Designing a minibinder against a bacterial glyoxalase-family protein

The target is a bacterial glyoxalase/bleomycin resistance protein/dioxygenase.

Target sequence: MIGYITLGSNDIDRAGAFYEQIFKIMDVKKIFTDERSIAWAKDKKSVIFTIIRPYNGEMASVGNGTMVALQASSKQQVDQLYAKSLALGASDEGAPGIRSGGFYCAYIRDLDGNKLNFHFNPNAS

Starting binder sequence: GPSPEQRAAQAYHRGLAFAMTAALAIEDPEEMKRLIERLIARAEEVKRRGSDPFLLEFLLSAARFLISWLEAFDSFSPEEIERLKEAVRRLSQ

Folding the sequences together gives this model.
Amino acid sequence: MIGYITLGSNDIDRAGAFYEQIFKIMDVKKIFTDERSIAWAKDKKSVIFTIIRPYNGEMASVGNGTMVALQASSKQQVDQLYAKSLALGASDEGAPGIRSGGFYCAYIRDLDGNKLNFHFNPNAS
Amino acid sequence: GPSPEQRAAQAYHRGLAFAMTAALAIEDPEEMKRLIERLIARAEEVKRRGSDPFLLEFLLSAARFLISWLEAFDSFSPEEIERLKEAVRRLSQ
Repeated sequence: MIGYITLGSNDIDRAGAFYEQIFKIMDVKKIFTDERSIAWAKDKKSVIFTIIRPYNGEMASVGNGTMVALQASSKQQVDQLYAKSLALGASDEGAPGIRSGGFYCAYIRDLDGNKLNFHFNPNAS
Repeated sequence: GPSPEQRAAQAYHRGLAFAMTAALAIEDPEEMKRLIERLIARAEEVKRRGSDPFLLEFLLSAARFLISWLEAFDSFSPEEIERLKEAVRRLSQ
């Protein structure tokens, strides 16, 4: 359904270091890098996750109401992703816990202010 | 309108968008390699004419991404991957 996601960054090297650690935990490969963008994908059929410098030459900004939800493999992975994100300087937007509907979720903003959710559905099938 | 720098950045972004779409749509690695070769051939033609730096940026940006994609997920030889990378490097000078 979703082909790829692009999120803006004002510091590609810093964003790259952050997401490399996040995607290392999730076993997602860095598949492209240059000075203006970095992309990750789990496999040839997965969503491509891209951090990119805005094309208009302006500073990257965050769209109001935008969030990317990343599916974790376990509650433990949600905890790991959250803790690693904060250790790398992300902003806390909601500590791990069960939310309405029974999903185990955590929320952060990356170093460019992009909001992320990490979630695990214990009843996933 | 947009400055030459903004137009170059737009061409870069459009090249990446094209490449990501192609990467997800093309399952056959040989078909993907043929696409990369066509992008390189077109870029050679465009560079030879010297009249469209934005089309050149589009083509090279797309090719660089797709070569990296092949390298990450397919079993082409390191020599073949390097051949493609070198062609793009020459065109980027």

Every structure and binding outcome here comes from prediction, and none from measurement.

The first design, A9->I with E27->D, is predicted to bind the target more tightly than the start. On binder helix 1, I9 keeps alanine's contact with target Y55 and also reaches target R36, while in the loop D27 makes the same backbone hydrogen bond to target K44 as E27. Target R36 loses both a salt bridge to binder E57 and a like-charged neighbour in binder R64. The larger nonpolar side chain may explain the gain, though neither change is tested separately. This becomes the working design.

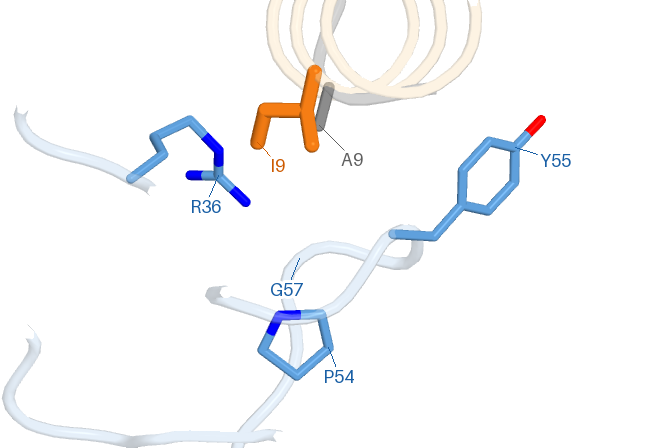
A9->I beside target R36, Y55 and G57, with the old side chain gray, the new one orange and target residues blue. Dashes in these pictures mark polar contacts in a single prediction; the description keeps to bonds found in a majority of the models.

Should F65->G and S68->M be adopted, the target is expected to be held more weakly. On helix 3, binder F65 covers target I31, F32 and I48, whereas glycine only grazes F32. Binder M68 meets target F32 just as serine does. Uncovering these hydrophobic strand residues is the likely cost, and glycine also tends to weaken helices. Neither change is kept.

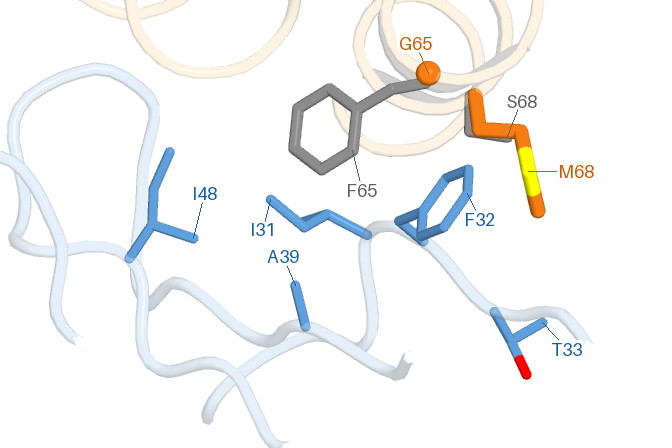
F65->G and S68->M beside target I31, F32 and I48.

For H13->N, T21->S and W69->Y, the computed result is tighter binding. Binder N13 keeps histidine's hydrogen bond to the backbone of target R53 and still lies against Y55, but gives up the other contacts. Binder Y69 stays against target I31 and K44, trading contact with I48 for a hydrogen bond to the K45 backbone. Binder position 21 only brushes target Y4 either way. New hydrogen bonds also join binder Q6 to target N56 and binder L24 to target K45, so better pairing with the target's loops may be the benefit. All three changes enter the working design.

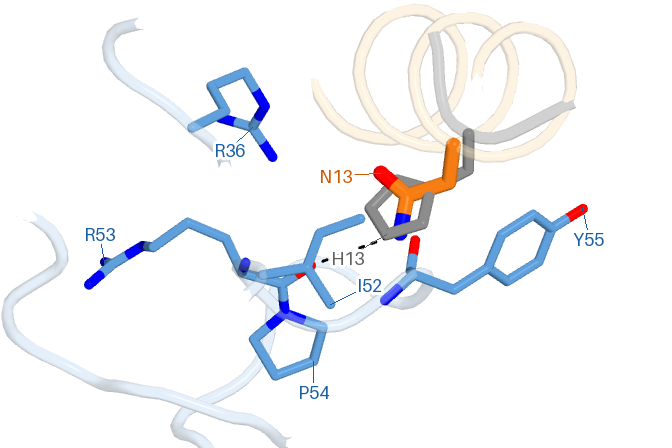
H13->N beside target I52, R53, P54 and Y55.

Taken as a whole, the variant with F65->I, A72->V and F73->L is predicted to bind far less tightly than the working design. Beforehand, binder F65 rests on target F32 and I48, binder A72 on target I31, and binder F73 on target K29, I31, A41, D43 and K44. The variant cannot be placed reliably on the target, so its contacts are unknown. Branched side chains may be poor substitutes for the two broad rings on helix 3. The changes are dropped.

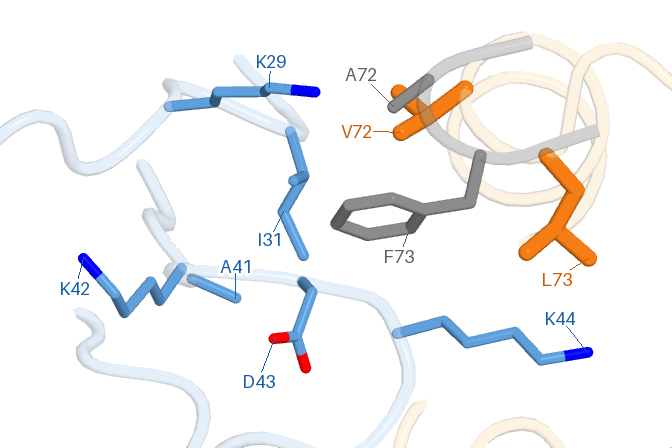
F73->L and A72->V with target K29, I31, A41 and K44.

With Y12->H and N13->Q, the modelled binder holds the target more loosely. Binder Y12 hydrogen bonds to target D34 and S37, and the shorter histidine keeps only the D34 bond. At binder position 13, the longer glutamine bonds to the backbone of target Y55 instead of R53. These polar contacts seem sensitive to reach, and the working design keeps Y12 and N13.

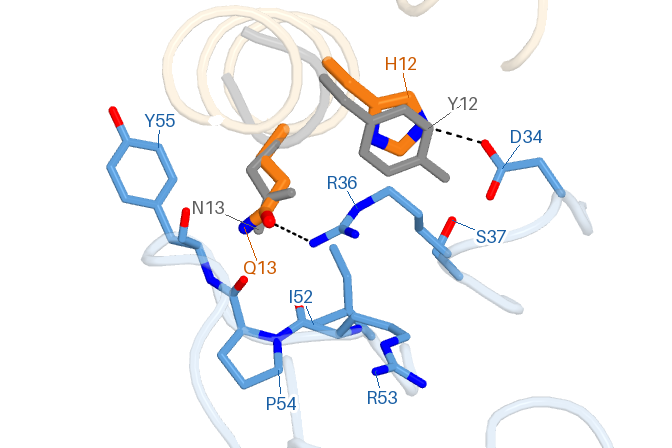
Y12->H and N13->Q beside target D34, S37, R53 and Y55.

Should I9->F and F73->E be adopted, the predicted hold on the target is far weaker. Of the five target residues that binder F73 touches, glutamate retains only K44, probably because a small charged group cannot cover the nonpolar surface of I31 and A41. Binder F9 keeps target Y55 but shifts from R36 and G57 to I52 and P54, while binder N13 and R14 lose their hydrogen bonds to that loop. Either change could be responsible, and both are discarded.

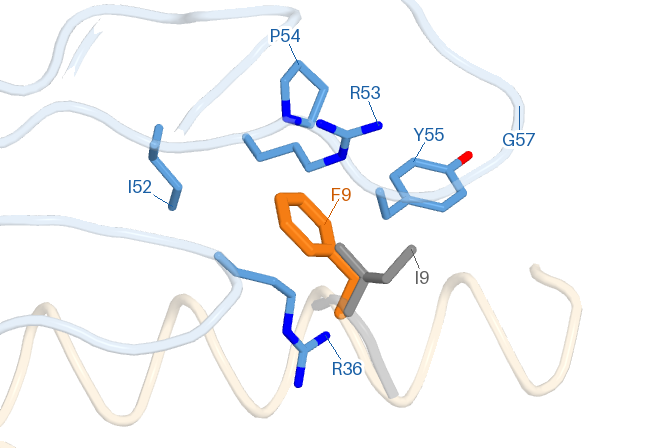
I9->F beside target R36, I52, P54 and Y55.

Computation gives weaker binding for L16->F with M20->L. On helix 1, F16 adds target S37, T50 and I52 to leucine's contact with F32, and binder L20 adds target T50 to methionine's Y4 and I48. However, binder R14 loses its hydrogen bond to target Y55, and binder F65 leaves target I48. The new shapes may gain local contact by unsettling their neighbours. The working design stands.

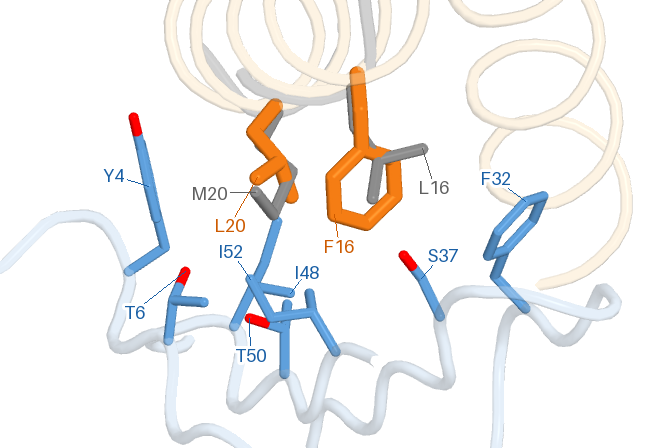
L16->F and M20->L beside target Y4, F32, I48, T50 and I52.

The variant combining Q10->E, A17->L and L24->A is expected to bind less tightly. Binder E10 still lies against target Y55, and binder L17 makes fuller contact with target Y4 than alanine does. Binder L24, however, touches target G3, K45 and I48 and makes a backbone hydrogen bond with K45, while alanine keeps only G3. That lost packing, along with hydrogen bonds lost from binder Q6 and N13, plausibly outweighs any gain. None of the changes is retained.

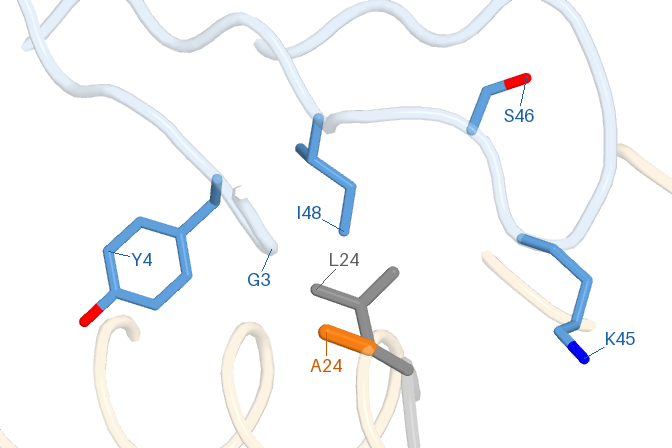
L24->A beside target G3, K45 and I48.

As for S21->L with A23->S, this binder is predicted to bind more loosely. Binder L21 now rests against target Y4, while binder S23 remains at the fringe, near target K45 and I48. Farther along helix 1, N13 and R14 lose their hydrogen bonds to the target. The local contacts do not explain the result, and the pair is set aside.

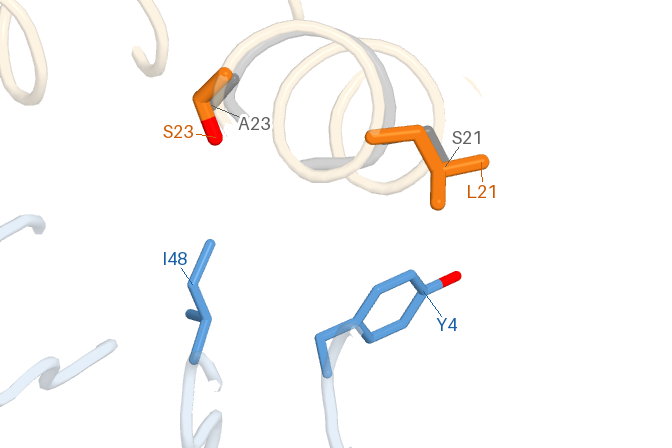
S21->L and A23->S beside target Y4 and I48.

If L24->Y and S68->V are adopted, the target is expected to be held far more weakly. Binder Y24 keeps target G3 and the backbone hydrogen bond with K45, but exchanges leucine's packing against K45 and I48 for I2. Binder V68 touches target F32 as serine does. The ring may fit poorly, and valine is less suited to helices than many residues, but the contacts hardly account for so large a drop. Both changes are rejected.

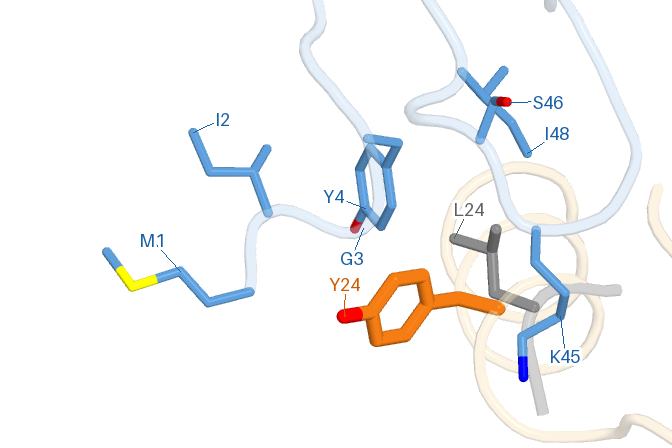
L24->Y beside target I2, G3, K45 and I48.

The computed outcome for Q10->V with R14->L is weaker binding. Binder Q10 lies against target Y55 and binder R14 hydrogen bonds to it, whereas neither replacement keeps a stable contact. Binder N13 also lets go of target R53 and Y55. This loop appears better served by long polar side chains than by shorter hydrophobic ones, so the working design is unchanged.

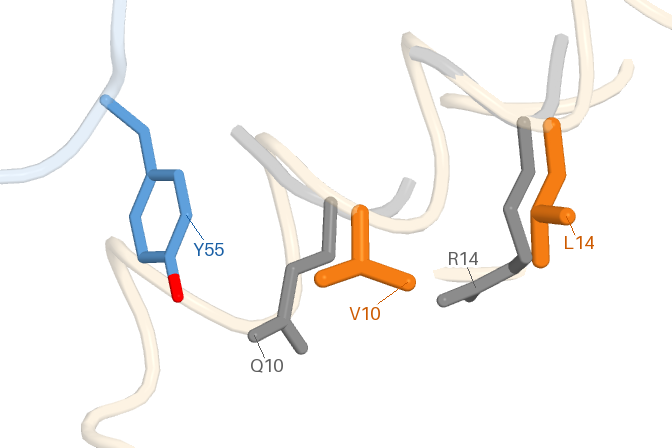
Q10->V and R14->L beside target Y55.

Taken together, Q6->H and L24->D are predicted to make the binder hold less tightly. Binder H6 preserves glutamine's hydrogen bond to the backbone of target N56. Binder D24 keeps only target G3, losing I48 and K45, and forms no salt bridge with that lysine. This suggests that the site favors nonpolar bulk over a complementary charge. Neither change is carried forward.

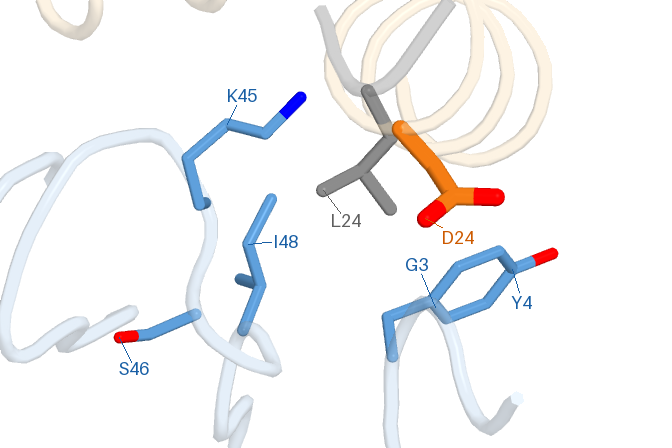
L24->D beside target G3, K45 and I48.

With Q6->E, Q10->F and A17->G, the modelled binder binds more loosely. Binder E6 loses the hydrogen bond to the backbone of target N56, perhaps because glutamate cannot donate one as glutamine can. Binder F10 finds no lasting contact with target Y55, and binder G17, like alanine, only skims target Y4. Binder N13 loses its hold on the loop as well. The working design stays as it is.

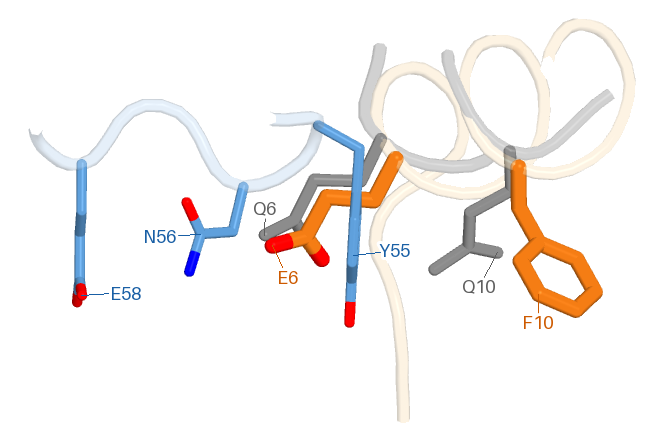
Q6->E and Q10->F beside target Y55, N56 and E58.

Should A17->T and Y69->N be adopted, the target is predicted to be held far more weakly. Binder T17 gains contact with target Y4, but binder N69 scarcely reaches target I31, losing tyrosine's contact with K44 and its bond to the K45 backbone. Hydrogen bonds from binder Q6, N13 and L24 also disappear. Asparagine is probably too short to span strand and loop as tyrosine does. Both changes are dropped.

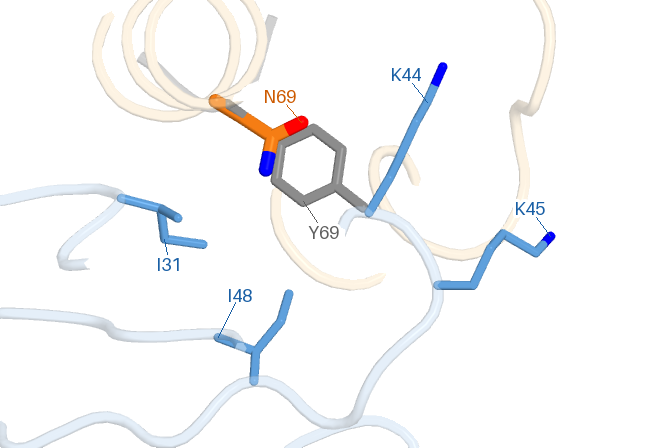
Y69->N beside target I31, K44 and K45.

For S21->D with A72->K, the computed binding is weaker. Binder D21 stays as marginal to target Y4 as serine. Binder K72 touches target K29 and I31 but loses alanine's backbone hydrogen bond to K29, and neighbouring binder F73 slips off target A41. A long positive side chain beside a target lysine may disturb this part of helix 3. The pair is not kept.

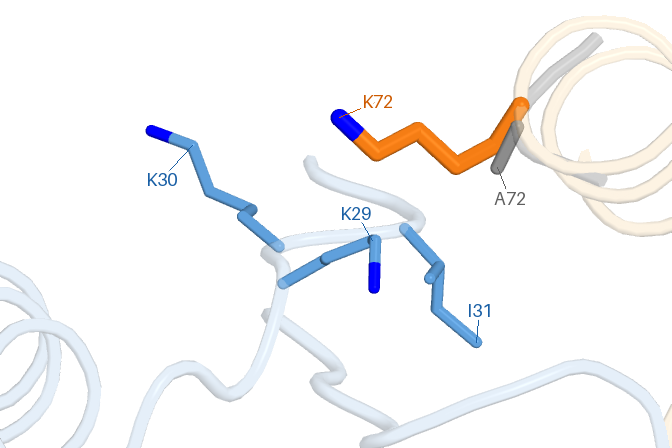
A72->K beside target K29, K30 and I31.

The variant with L16->I and E57->D is expected to bind more tightly than the working design. Binder I16 keeps leucine's contact with target F32 and adds I52 without extra bulk. On helix 3, D57 forms a salt bridge with target R36, where the working design's glutamate has no stable partner. Binder Y12 also gains target I52 and a bond to the S37 backbone, and binder F65 gains target A39. Closer packing and charge pairing may both contribute, and both changes join the working design.

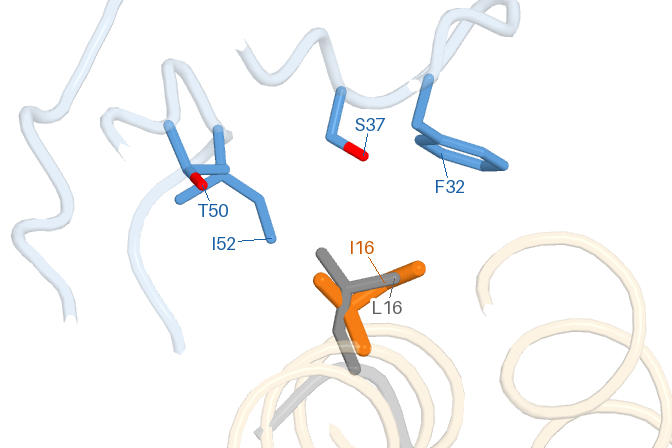
L16->I beside target F32, S37, T50 and I52.

With L24->Y and P29->W, this binder is predicted to bind more loosely. Binder Y24 again settles on target I2 and G3, giving up leucine's contacts with Y4, K45 and I48. On helix 2, W29 presses against target K44, which proline only grazes, but binder D74 loses its salt bridge to that lysine. Both designs containing Y24 fare worse, which points toward leucine there, although neither isolates the change. Both changes are left out.

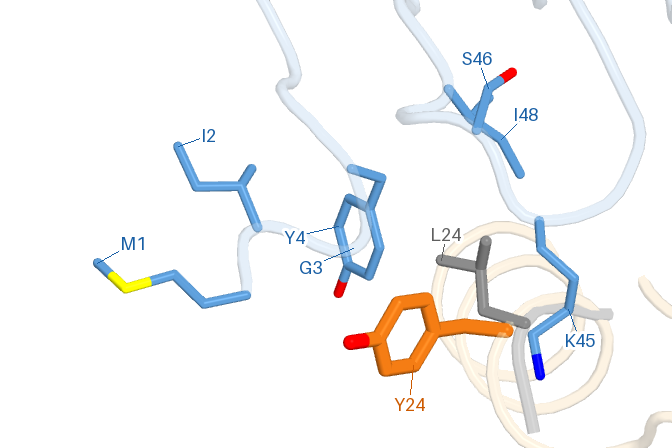
L24->Y beside target I2, G3, Y4, K45 and I48.

The best design overall carries A9->I, H13->N, L16->I, T21->S, E27->D, E57->D and W69->Y. It is predicted to bind far more tightly than the start, and its interface is modelled with confidence.

Final binder sequence: GPSPEQRAIQAYNRGIAFAMSAALAIDDPEEMKRLIERLIARAEEVKRRGSDPFLLDFLLSAARFLISYLEAFDSFSPEEIERLKEAVRRLSQ

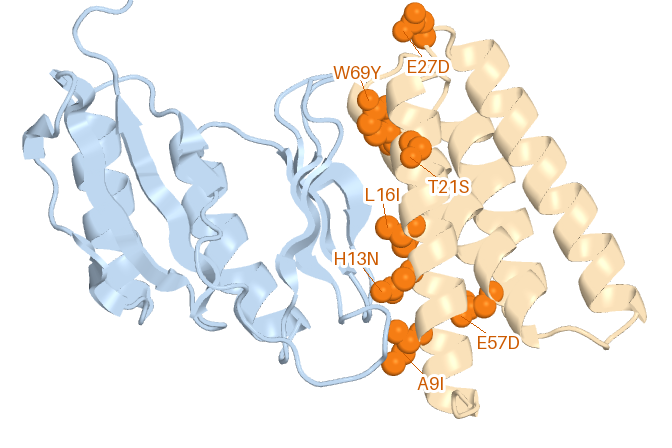
The whole final complex, with the target pale blue, the binder pale orange and side chains that differ from the start as orange spheres.

The predictions favor a binder that covers the target's strands with well-fitted nonpolar side chains. On helix 3, that means aromatic F65, Y69 and F73 over target I31, F32, A39, A41 and I48, with a small residue at binder position 72 and the tyrosine bonding to the backbone of target K45. On helix 1, it means medium-sized I16, M20 and L24 against target Y4, F32, I48 and I52.

Around that core, the predictions favor polar groups of suitable reach. Binder Q6, N13 and R14 hydrogen bond to the target loop from R53 to N56, supported by packing from binder I9 and Q10, while binder Y12 bonds to target D34 and S37. Binder aspartates 27, 57 and 74 pair with target K45, R36 and K44 respectively, and binder R64 pairs with target D34.

Because every design combines changes, these preferences for single positions remain inferences. The predictions argue against removing the helix 3 rings, making binder position 24 tiny, charged or aromatic, and putting hydrophobic residues at binder positions 10 and 14. They also disfavor extra bulk that wins local contact at the expense of existing hydrogen bonds and salt bridges.